Nanobody substitutions against the N-terminal domain of RimO

The surface this nanobody covers, on the MTTase N-terminal domain of the ribosomal protein uS12 methylthiotransferase RimO from Thiobacillus denitrificans, has two chemical characters. One part is a helix lined with glutamates. The other is a largely nonpolar patch formed by a beta strand, nearby loops and a neighboring helix. All structures and binding effects described here are inferred by computation, and none is measured.

Target sequence: PTVGFVSLGCPKATVDSERILTQLRAEGYGIVGSYDDADVVVVNTCGFIDAAVQESLEAIGEAIAENGKVIVTGCLGAKGELIREVHPKVLAVSGPHALDEVMEAVHGALP

Starting nanobody: EVQLVESGGGVVQPGGSLRLSCAASGFTFSKSLMYWYRQAAGIERELIASISRNGRTHYVDSVKGRFTISRDNSENTMYLQMNSLRAEDTGLYYCAKLKLIDPGSPYTADNYKYWGQGTLVTVSS

This is the structural model for those sequences.
Amino acid sequence: PTVGFVSLGCPKATVDSERILTQLRAEGYGIVGSYDDADVVVVNTCGFIDAAVQESLEAIGEAIAENGKVIVTGCLGAKGELIREVHPKVLAVSGPHALDEVMEAVHGALP
Amino acid sequence: EVQLVESGGGVVQPGGSLRLSCAASGFTFSKSLMYWYRQAAGIERELIASISRNGRTHYVDSVKGRFTISRDNSENTMYLQMNSLRAEDTGLYYCAKLKLIDPGSPYTADNYKYWGQGTLVTVSS
Repeated sequence: PTVGFVSLGCPKATVDSERILTQLRAEGYGIVGSYDDADVVVVNTCGFIDAAVQESLEAIGEAIAENGKVIVTGCLGAKGELIREVHPKVLAVSGPHALDEVMEAVHGALP
Repeated sequence: EVQLVESGGGVVQPGGSLRLSCAASGFTFSKSLMYWYRQAAGIERELIASISRNGRTHYVDSVKGRFTISRDNSENTMYLQMNSLRAEDTGLYYCAKLKLIDPGSPYTADNYKYWGQGTLVTVSS
């Protein structure tokens, strides 16, 4: 199974992205560089300032529009009610430093 | 292959105006969140504006009210209208879009976006 991965590039998100991608590869998931090739997309968000919140919400919207199977994590993921209100189609939302929750969501989204 | 090509930079006096263009190809432009960044010499790239697939815009405080980001999905082109330019606006201006992490590529902040080559804006008397 394949996973697409989007990171919003703040320093905190970079460290979490490396940890998540390392574990996905260790568990045998293929990391792919296109929405069309991905069975699910993980969006690792940033929420340090209002502009980053809006960027994260728009990035989630792009992933939903391009793929449809979207798991959200990272700093904005701590505001799960906001994310689900704006994007009710997301499969799962978890906060920062939640590697186990991300991995559980990916496993549950794929057969 | 994703390509982003900026144009429209030049030399302008303070108070003047420029319009930058970003021609995009190799992806579904109409579904993509797009960004303008700028970089002054010796400083990291700075986000200045973004525009969502639905046309929702965001600006940093330093350009709000002076710059306008827009998009033309039929031409796969994003624009930045810059008015009331100041010396502090001098720099290389880049368009960018989110990039999915490629297999085997190292994680660096620069690998999270596709970047154009930039267009130079110089604001001087």

Numbering is sequential along each chain and follows no antibody scheme. In the starting model, the binder's CDR1 and CDR2 face the acidic helix, around target E55, E58, E62 and E66. CDR3 reaches across the strand at target F5 to S7 and on to the helix bearing S17, E18 and L21. Each candidate is made from, and compared with, the working design: the best so far, initially the starting nanobody.

1. What does K99->R in CDR3 do? Prediction: The calculation ranks the two about level, and the working design keeps lysine. Either side chain only grazes target F5, so exchanging one positive residue for another plausibly matters little. Binder Y107 gains a contact with target R25, without evident benefit.

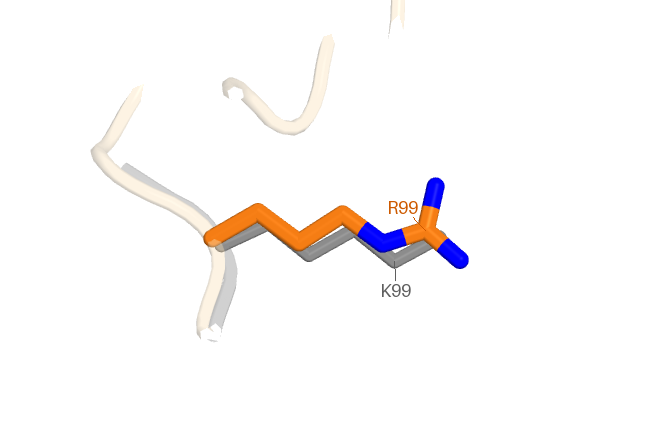
K99->R, with the old side chain gray and the new one orange; target residues, blue in close-ups, are too distant to be drawn here. Throughout, dashed lines are the polar contacts of just the one model drawn; some don't hold up in repeat predictions, and the text doesn't count them.

2. How does L98->Y in CDR3 fare? Prediction: Predicted affinity falls, and leucine stays. Binder L98 rests against target V6 and A59, between the strand and the acidic helix. The tyrosine candidate cannot be placed reliably, so its contacts are unknown. A larger ring with a polar tip probably fits poorly between these small nonpolar residues.

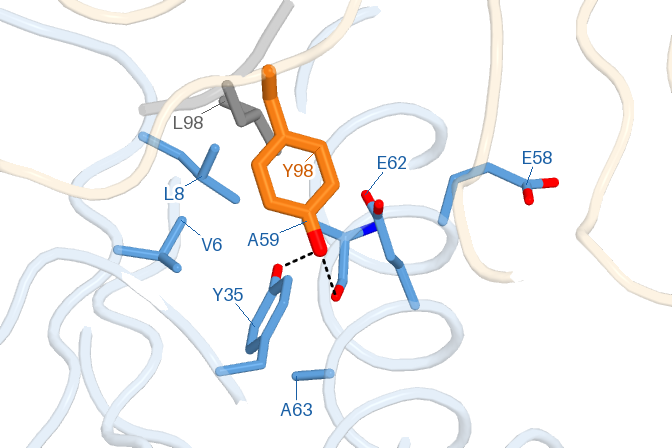
L98->Y among target V6, L8, Y35, E58, A59, E62 and A63.

3. What follows from L100->S in CDR3? Prediction: The calculation disfavors it. Binder L100 lies across target V6, G33, S34 and Y35, whereas the serine candidate has no dependable bound arrangement. Small, polar serine likely leaves uncovered a surface that leucine shields from water.

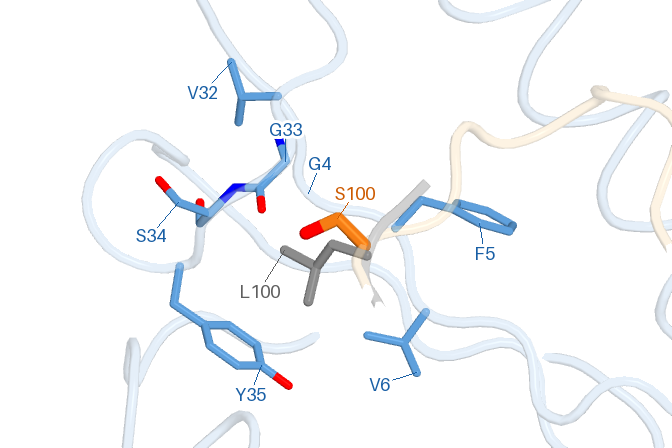
L100->S, laid onto the earlier design's pose, near target G4 to V6 and V32 to Y35.

4. Where does Y107->F in CDR3 rank? Prediction: Predicted affinity rises sharply, and this candidate becomes the working design. Binder Y107 contacts target S17, E18 and L21 and hydrogen bonds to the E18 backbone. Phenylalanine gives up that bond but remains against E18 and L21. Since only the hydroxyl is removed, a reasonable inference is that taking this polar group out of water costs more than its bond repays.

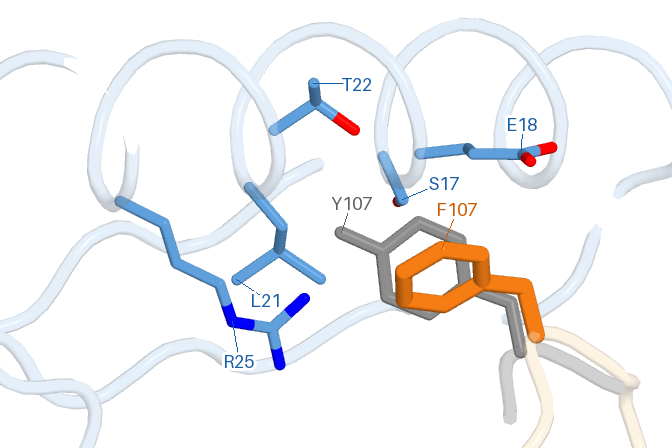
Y107->F beside target S17, E18, L21, T22 and R25.

5. What is the effect of A109->R in CDR3? Prediction: It is favored by the calculation and carried forward with F107. Alanine and arginine both make only marginal contact with target G9, so the contacts do not explain the gain.

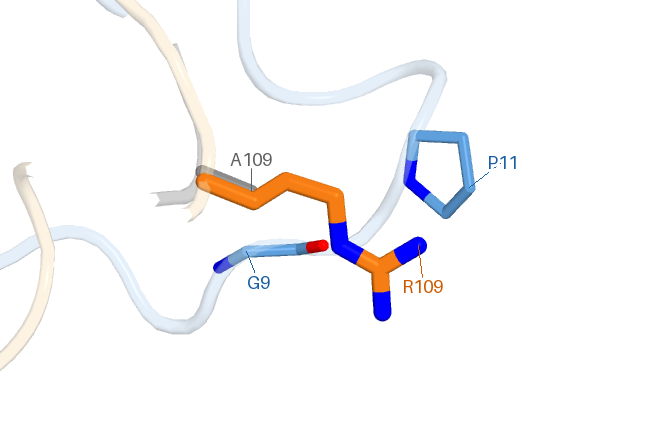
A109->R near target G9 and P11.

6. How does L33->I/F107->H, in CDR1 and CDR3, compare? Prediction: The pair comes out far behind and is set aside. Binder I33 retains leucine's contact with target E58 and its backbone hydrogen bond to E62, and also leans on E62. In the working design's model, binder F107 spans target T14, S17, E18 and L21, but histidine keeps only E18. A smaller, more polar ring may cover this helix poorly, though the pair cannot show which substitution is responsible.

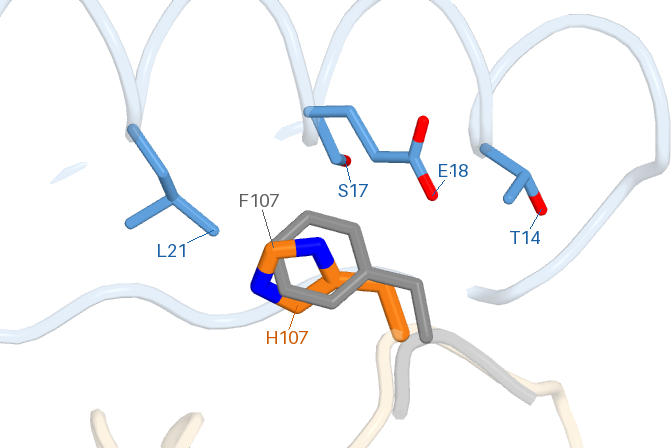
F107->H with target T14, S17, E18 and L21.

7. What happens with R109->P? Prediction: Predicted affinity falls steeply, so arginine remains. Both residues just brush target G9, and the contacts offer no explanation. Proline restricts the backbone and lacks an amide hydrogen, so it might disturb the CDR3 shape that positions binder F107 and Y112.

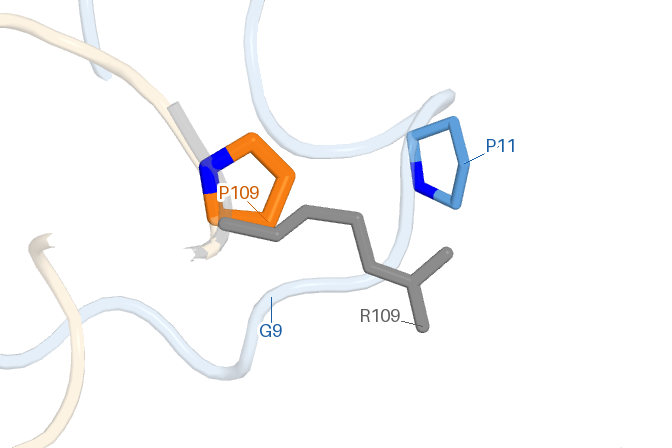
R109->P near target G9 and P11.

8. What does K31->R in CDR1 do? Prediction: The calculation strongly disfavors it. Binder K31 lies against target A65 and E66 and hydrogen bonds to the A65 backbone. Arginine stays against E66 and forms a salt bridge with it, but loses A65. The fit at this end of the helix may matter more than a charge pair, which often contributes little when exposed to water.

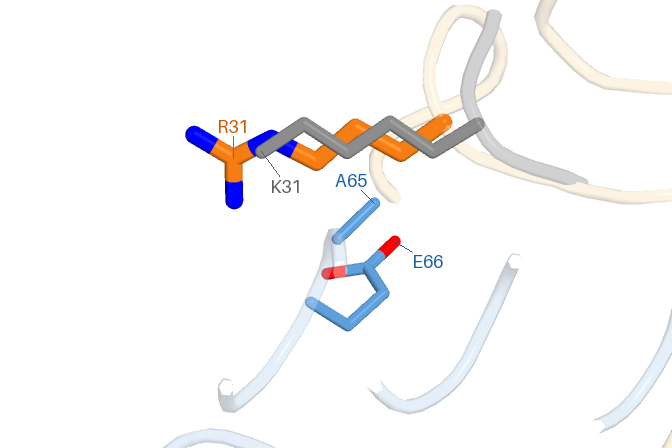
K31->R beside target A65 and E66.

9. How does L100->N fare? Prediction: It lands far behind the working design. Binder L100 here covers target G4, V6, G33, S34 and Y35, while the asparagine candidate yields no trustworthy placement. Asparagine is close to leucine in size, which suggests that this site needs nonpolar character as well as bulk.

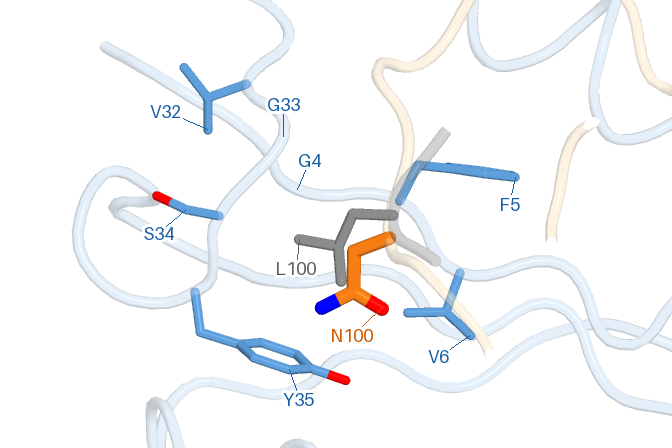
L100->N, laid onto the earlier design's pose, near target G4 to V6 and V32 to Y35.

10. Where does K31->T/F107->Q rank? Prediction: Predicted affinity falls, and neither substitution is kept. Binder T31 still touches target A65 and E66, but trades lysine's hydrogen bond to the A65 backbone for one to E66. Binder Q107 keeps target E18 and loses T14, S17 and L21, as histidine does. That fits a preference for a nonpolar residue at 107, although either substitution could account for the drop.

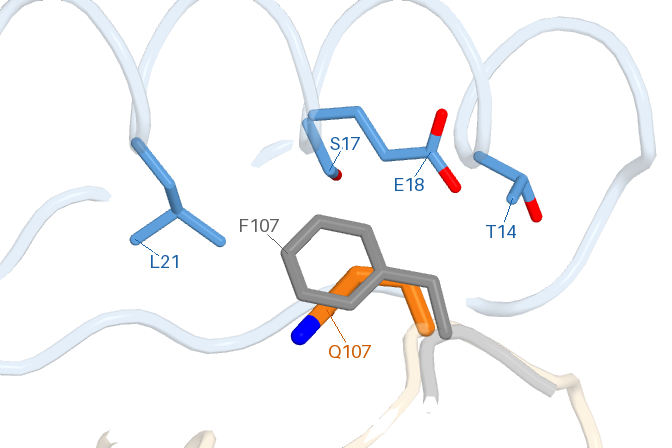
F107->Q with target T14, S17, E18 and L21.

11. What follows from R56->K/F107->L, in CDR2 and CDR3? Prediction: This pair comes out ahead, and both substitutions enter the working design. Binder K56 preserves arginine's salt bridge with target E58 and adds a hydrogen bond to Q54. Binder L107 no longer reaches target T14 but holds S17, E18 and L21, so covering them does not require an aromatic ring. The gain may come from the added bond, leucine's fit or both.

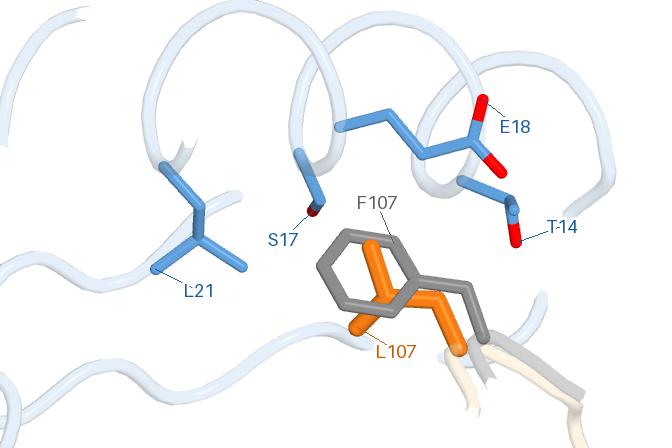
F107->L with target T14, S17, E18 and L21.

12. What is the effect of L33->I on its own? Prediction: Predicted affinity falls sharply. Both residues contact target E58 and hydrogen bond through their backbone to E62, but elsewhere binder L98 loses its contact with target L8. Leucine's particular shape may help seat the neighboring CDR3. This result also cautions against blaming histidine alone for candidate 6.

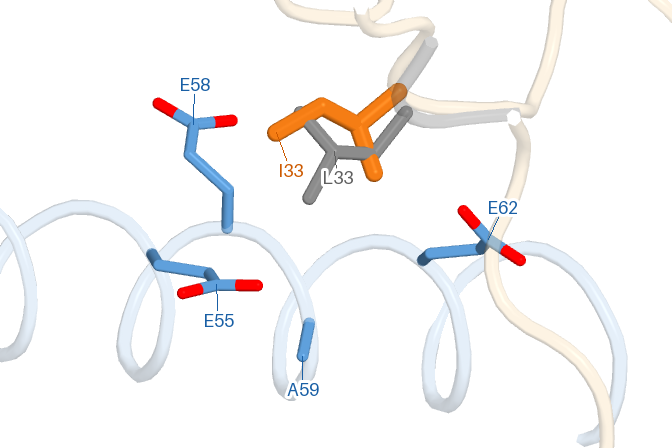
L33->I facing target E55, E58, A59 and E62.

13. How does L33->V/H58->Y, in CDR1 and CDR2, compare? Prediction: The calculation disfavors the pair. Binder V33 keeps leucine's interactions with target E58 and E62. Binder H58 has no stable partner on the target, whereas tyrosine meets target A51 and Q54 and hydrogen bonds to the A51 backbone. Meanwhile, the hydrogen bond to target E55 passes from binder Y35 to binder Y37, and binder K31 and S52 lose touch with target A65 and E58, respectively. The new contacts seem to come at the expense of others along the helix, with neither substitution's share isolated.

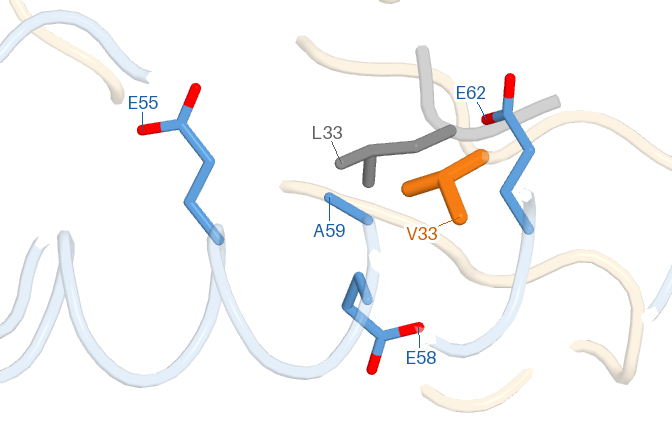
L33->V facing target E55, E58, A59 and E62.

14. What happens with T28->N/K31->L in CDR1? Prediction: The candidate comes out far behind. Binder residue 28 only skims target E66 in either form, and L31 touches target A65 and E66 as lysine does. Elsewhere, binder S32 gains a hydrogen bond to target E62, while binder L33 loses its own and picks up target E55. Binder R53 also parts from target A65, and binder P103 from target I31. Removing a positive charge beside the acidic helix may unsettle the interface, but a role for N28 cannot be excluded.

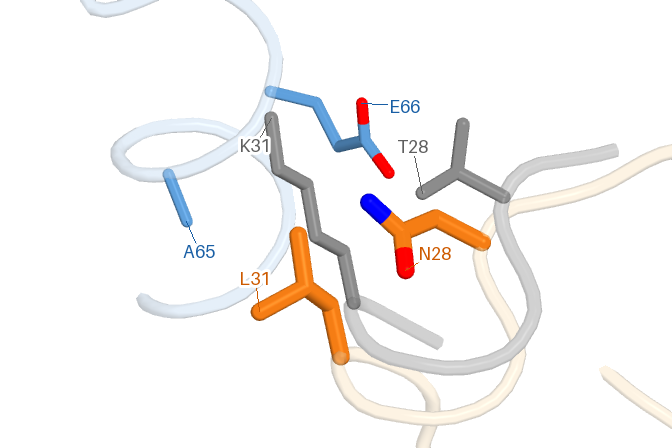
T28->N/K31->L beside target A65 and E66.

15. What does L33->H do? Prediction: Predicted affinity falls, and leucine is retained. Histidine preserves the contact with target E58 and the backbone hydrogen bond to E62, while binder R109 loses the contact it makes with target G9 in the working design. The local contacts do not explain the result. Isoleucine, valine and histidine all keep them, which hints that leucine's shape is what counts.

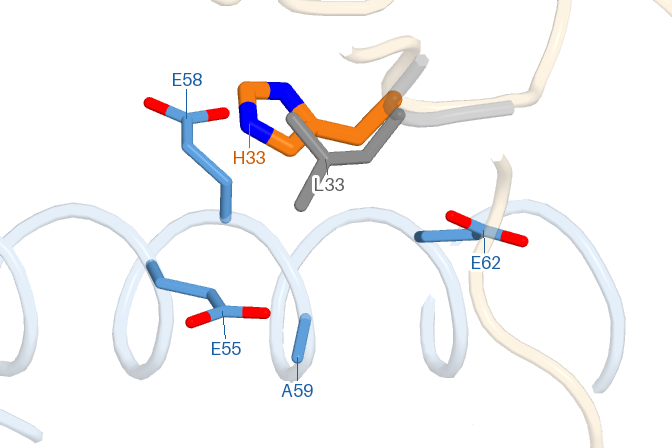
L33->H facing target E55, E58, A59 and E62.

16. How does R53->Y in CDR2 fare? Prediction: It is disfavored by the calculation. Binder R53 hydrogen bonds to the backbone of target G61 and lies against A65. Tyrosine rests on G61 but has neither of those interactions. A flexible, positive hydrogen bond donor probably suits this acidic helix better than a neutral ring.

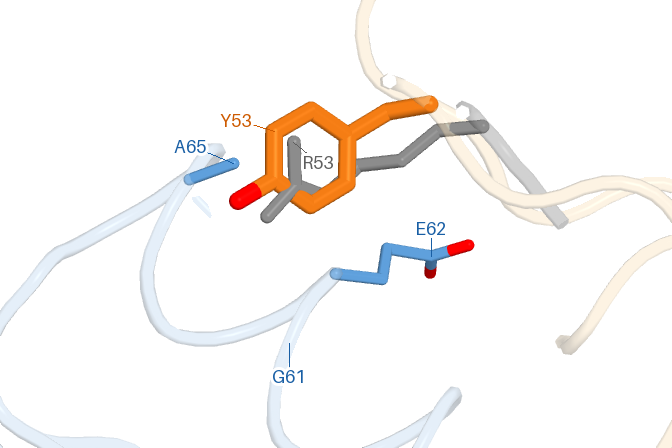
R53->Y near target G61, E62 and A65.

17. Where does I101->E in CDR3 rank? Prediction: Predicted affinity falls by a wide margin. Binder I101 makes a backbone-to-backbone hydrogen bond with target F5 and nestles against F5 and L21. Glutamate keeps these, reaches target I31 and forms a salt bridge with R25, while binder R109 loses target G9. The likely cost is placing a charge among nonpolar side chains, which the salt bridge appears unable to offset.

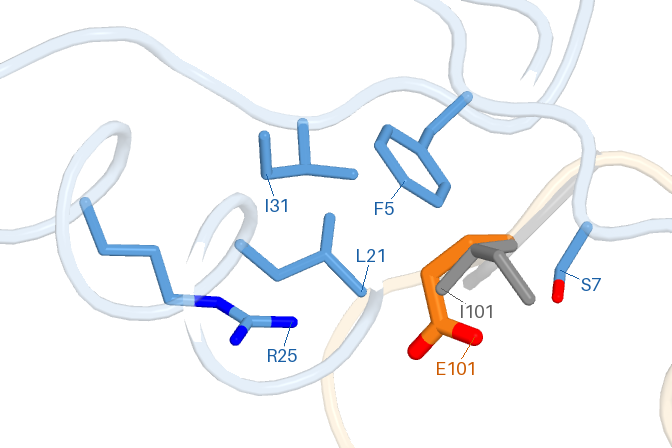
I101->E among target F5, S7, L21, R25 and I31.

18. What follows from L100->F? Prediction: The calculation strongly disfavors it. Leucine fits against target G4, V6, G33, S34 and Y35, but the phenylalanine candidate's position on the target is too uncertain to assign contacts. Taken with serine and asparagine, this suggests a site that needs a nonpolar side chain yet has no room for a broad ring.

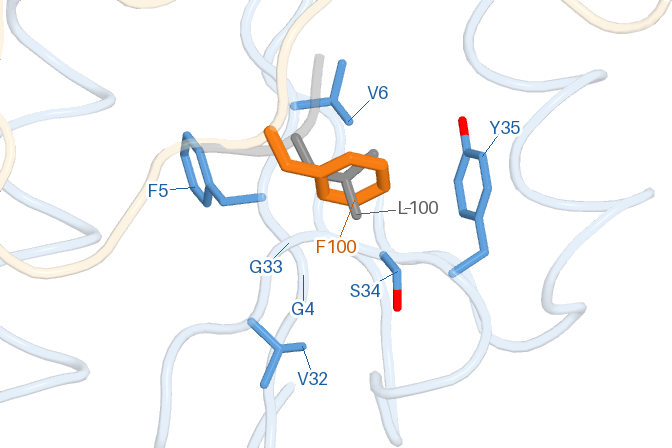
L100->F near target G4 to V6 and V32 to Y35.

The best design overall is candidate 11, which differs from the start by R56->K/Y107->L/A109->R. It comes out far ahead of the starting nanobody in the prediction, and its interface is modelled with confidence.

Final sequence: EVQLVESGGGVVQPGGSLRLSCAASGFTFSKSLMYWYRQAAGIERELIASISRNGKTHYVDSVKGRFTISRDNSENTMYLQMNSLRAEDTGLYYCAKLKLIDPGSPLTRDNYKYWGQGTLVTVSS

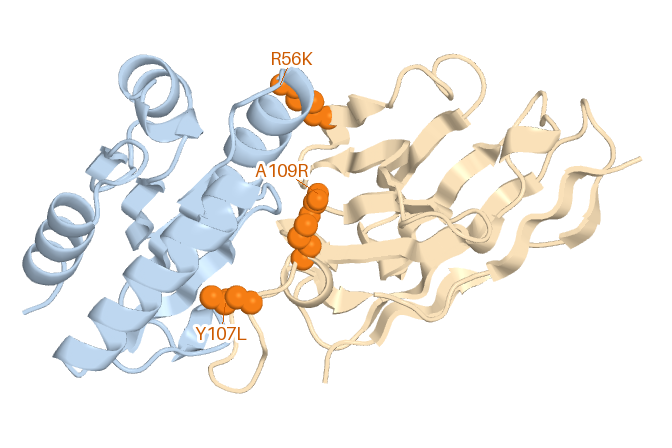
The whole final complex, with the target pale blue, the binder pale orange and the side chains that differ from the start as orange spheres.

On the target's nonpolar patch, the predictions favor medium-sized aliphatic side chains in CDR3. Binder L98 sits against target V6, L8 and A59, binder L100 between the strand and target G33 to Y35, and binder I101 against target F5 and L21, with its backbone bonded to F5. Binder position 107 does best with a nonpolar residue that reaches target L21, either phenylalanine or leucine, the latter assessed only alongside K56. Arginine is favored at binder position 109, for reasons the contacts leave open.

Along the acidic helix, the predictions favor flexible positive residues and hydrogen bond donors: binder K31 at target A65 and E66, binder R53 at the target G61 backbone, and binder K56 at target Q54 and E58. They also favor keeping binder L33 against target E58. Binder Y35 and K113 engage target E55, and binder Y112 meets target S7, G9 and T14, though no candidate varies these positions.

The calculations weigh against polar or charged side chains at binder positions 100 and 101, aromatic rings at 53, 98 and 100, proline at 109, and the tested replacements of K31 and L33. An added salt bridge or hydrogen bond is not enough to raise predicted affinity here when it disturbs an existing fit or brings a charge into the nonpolar patch.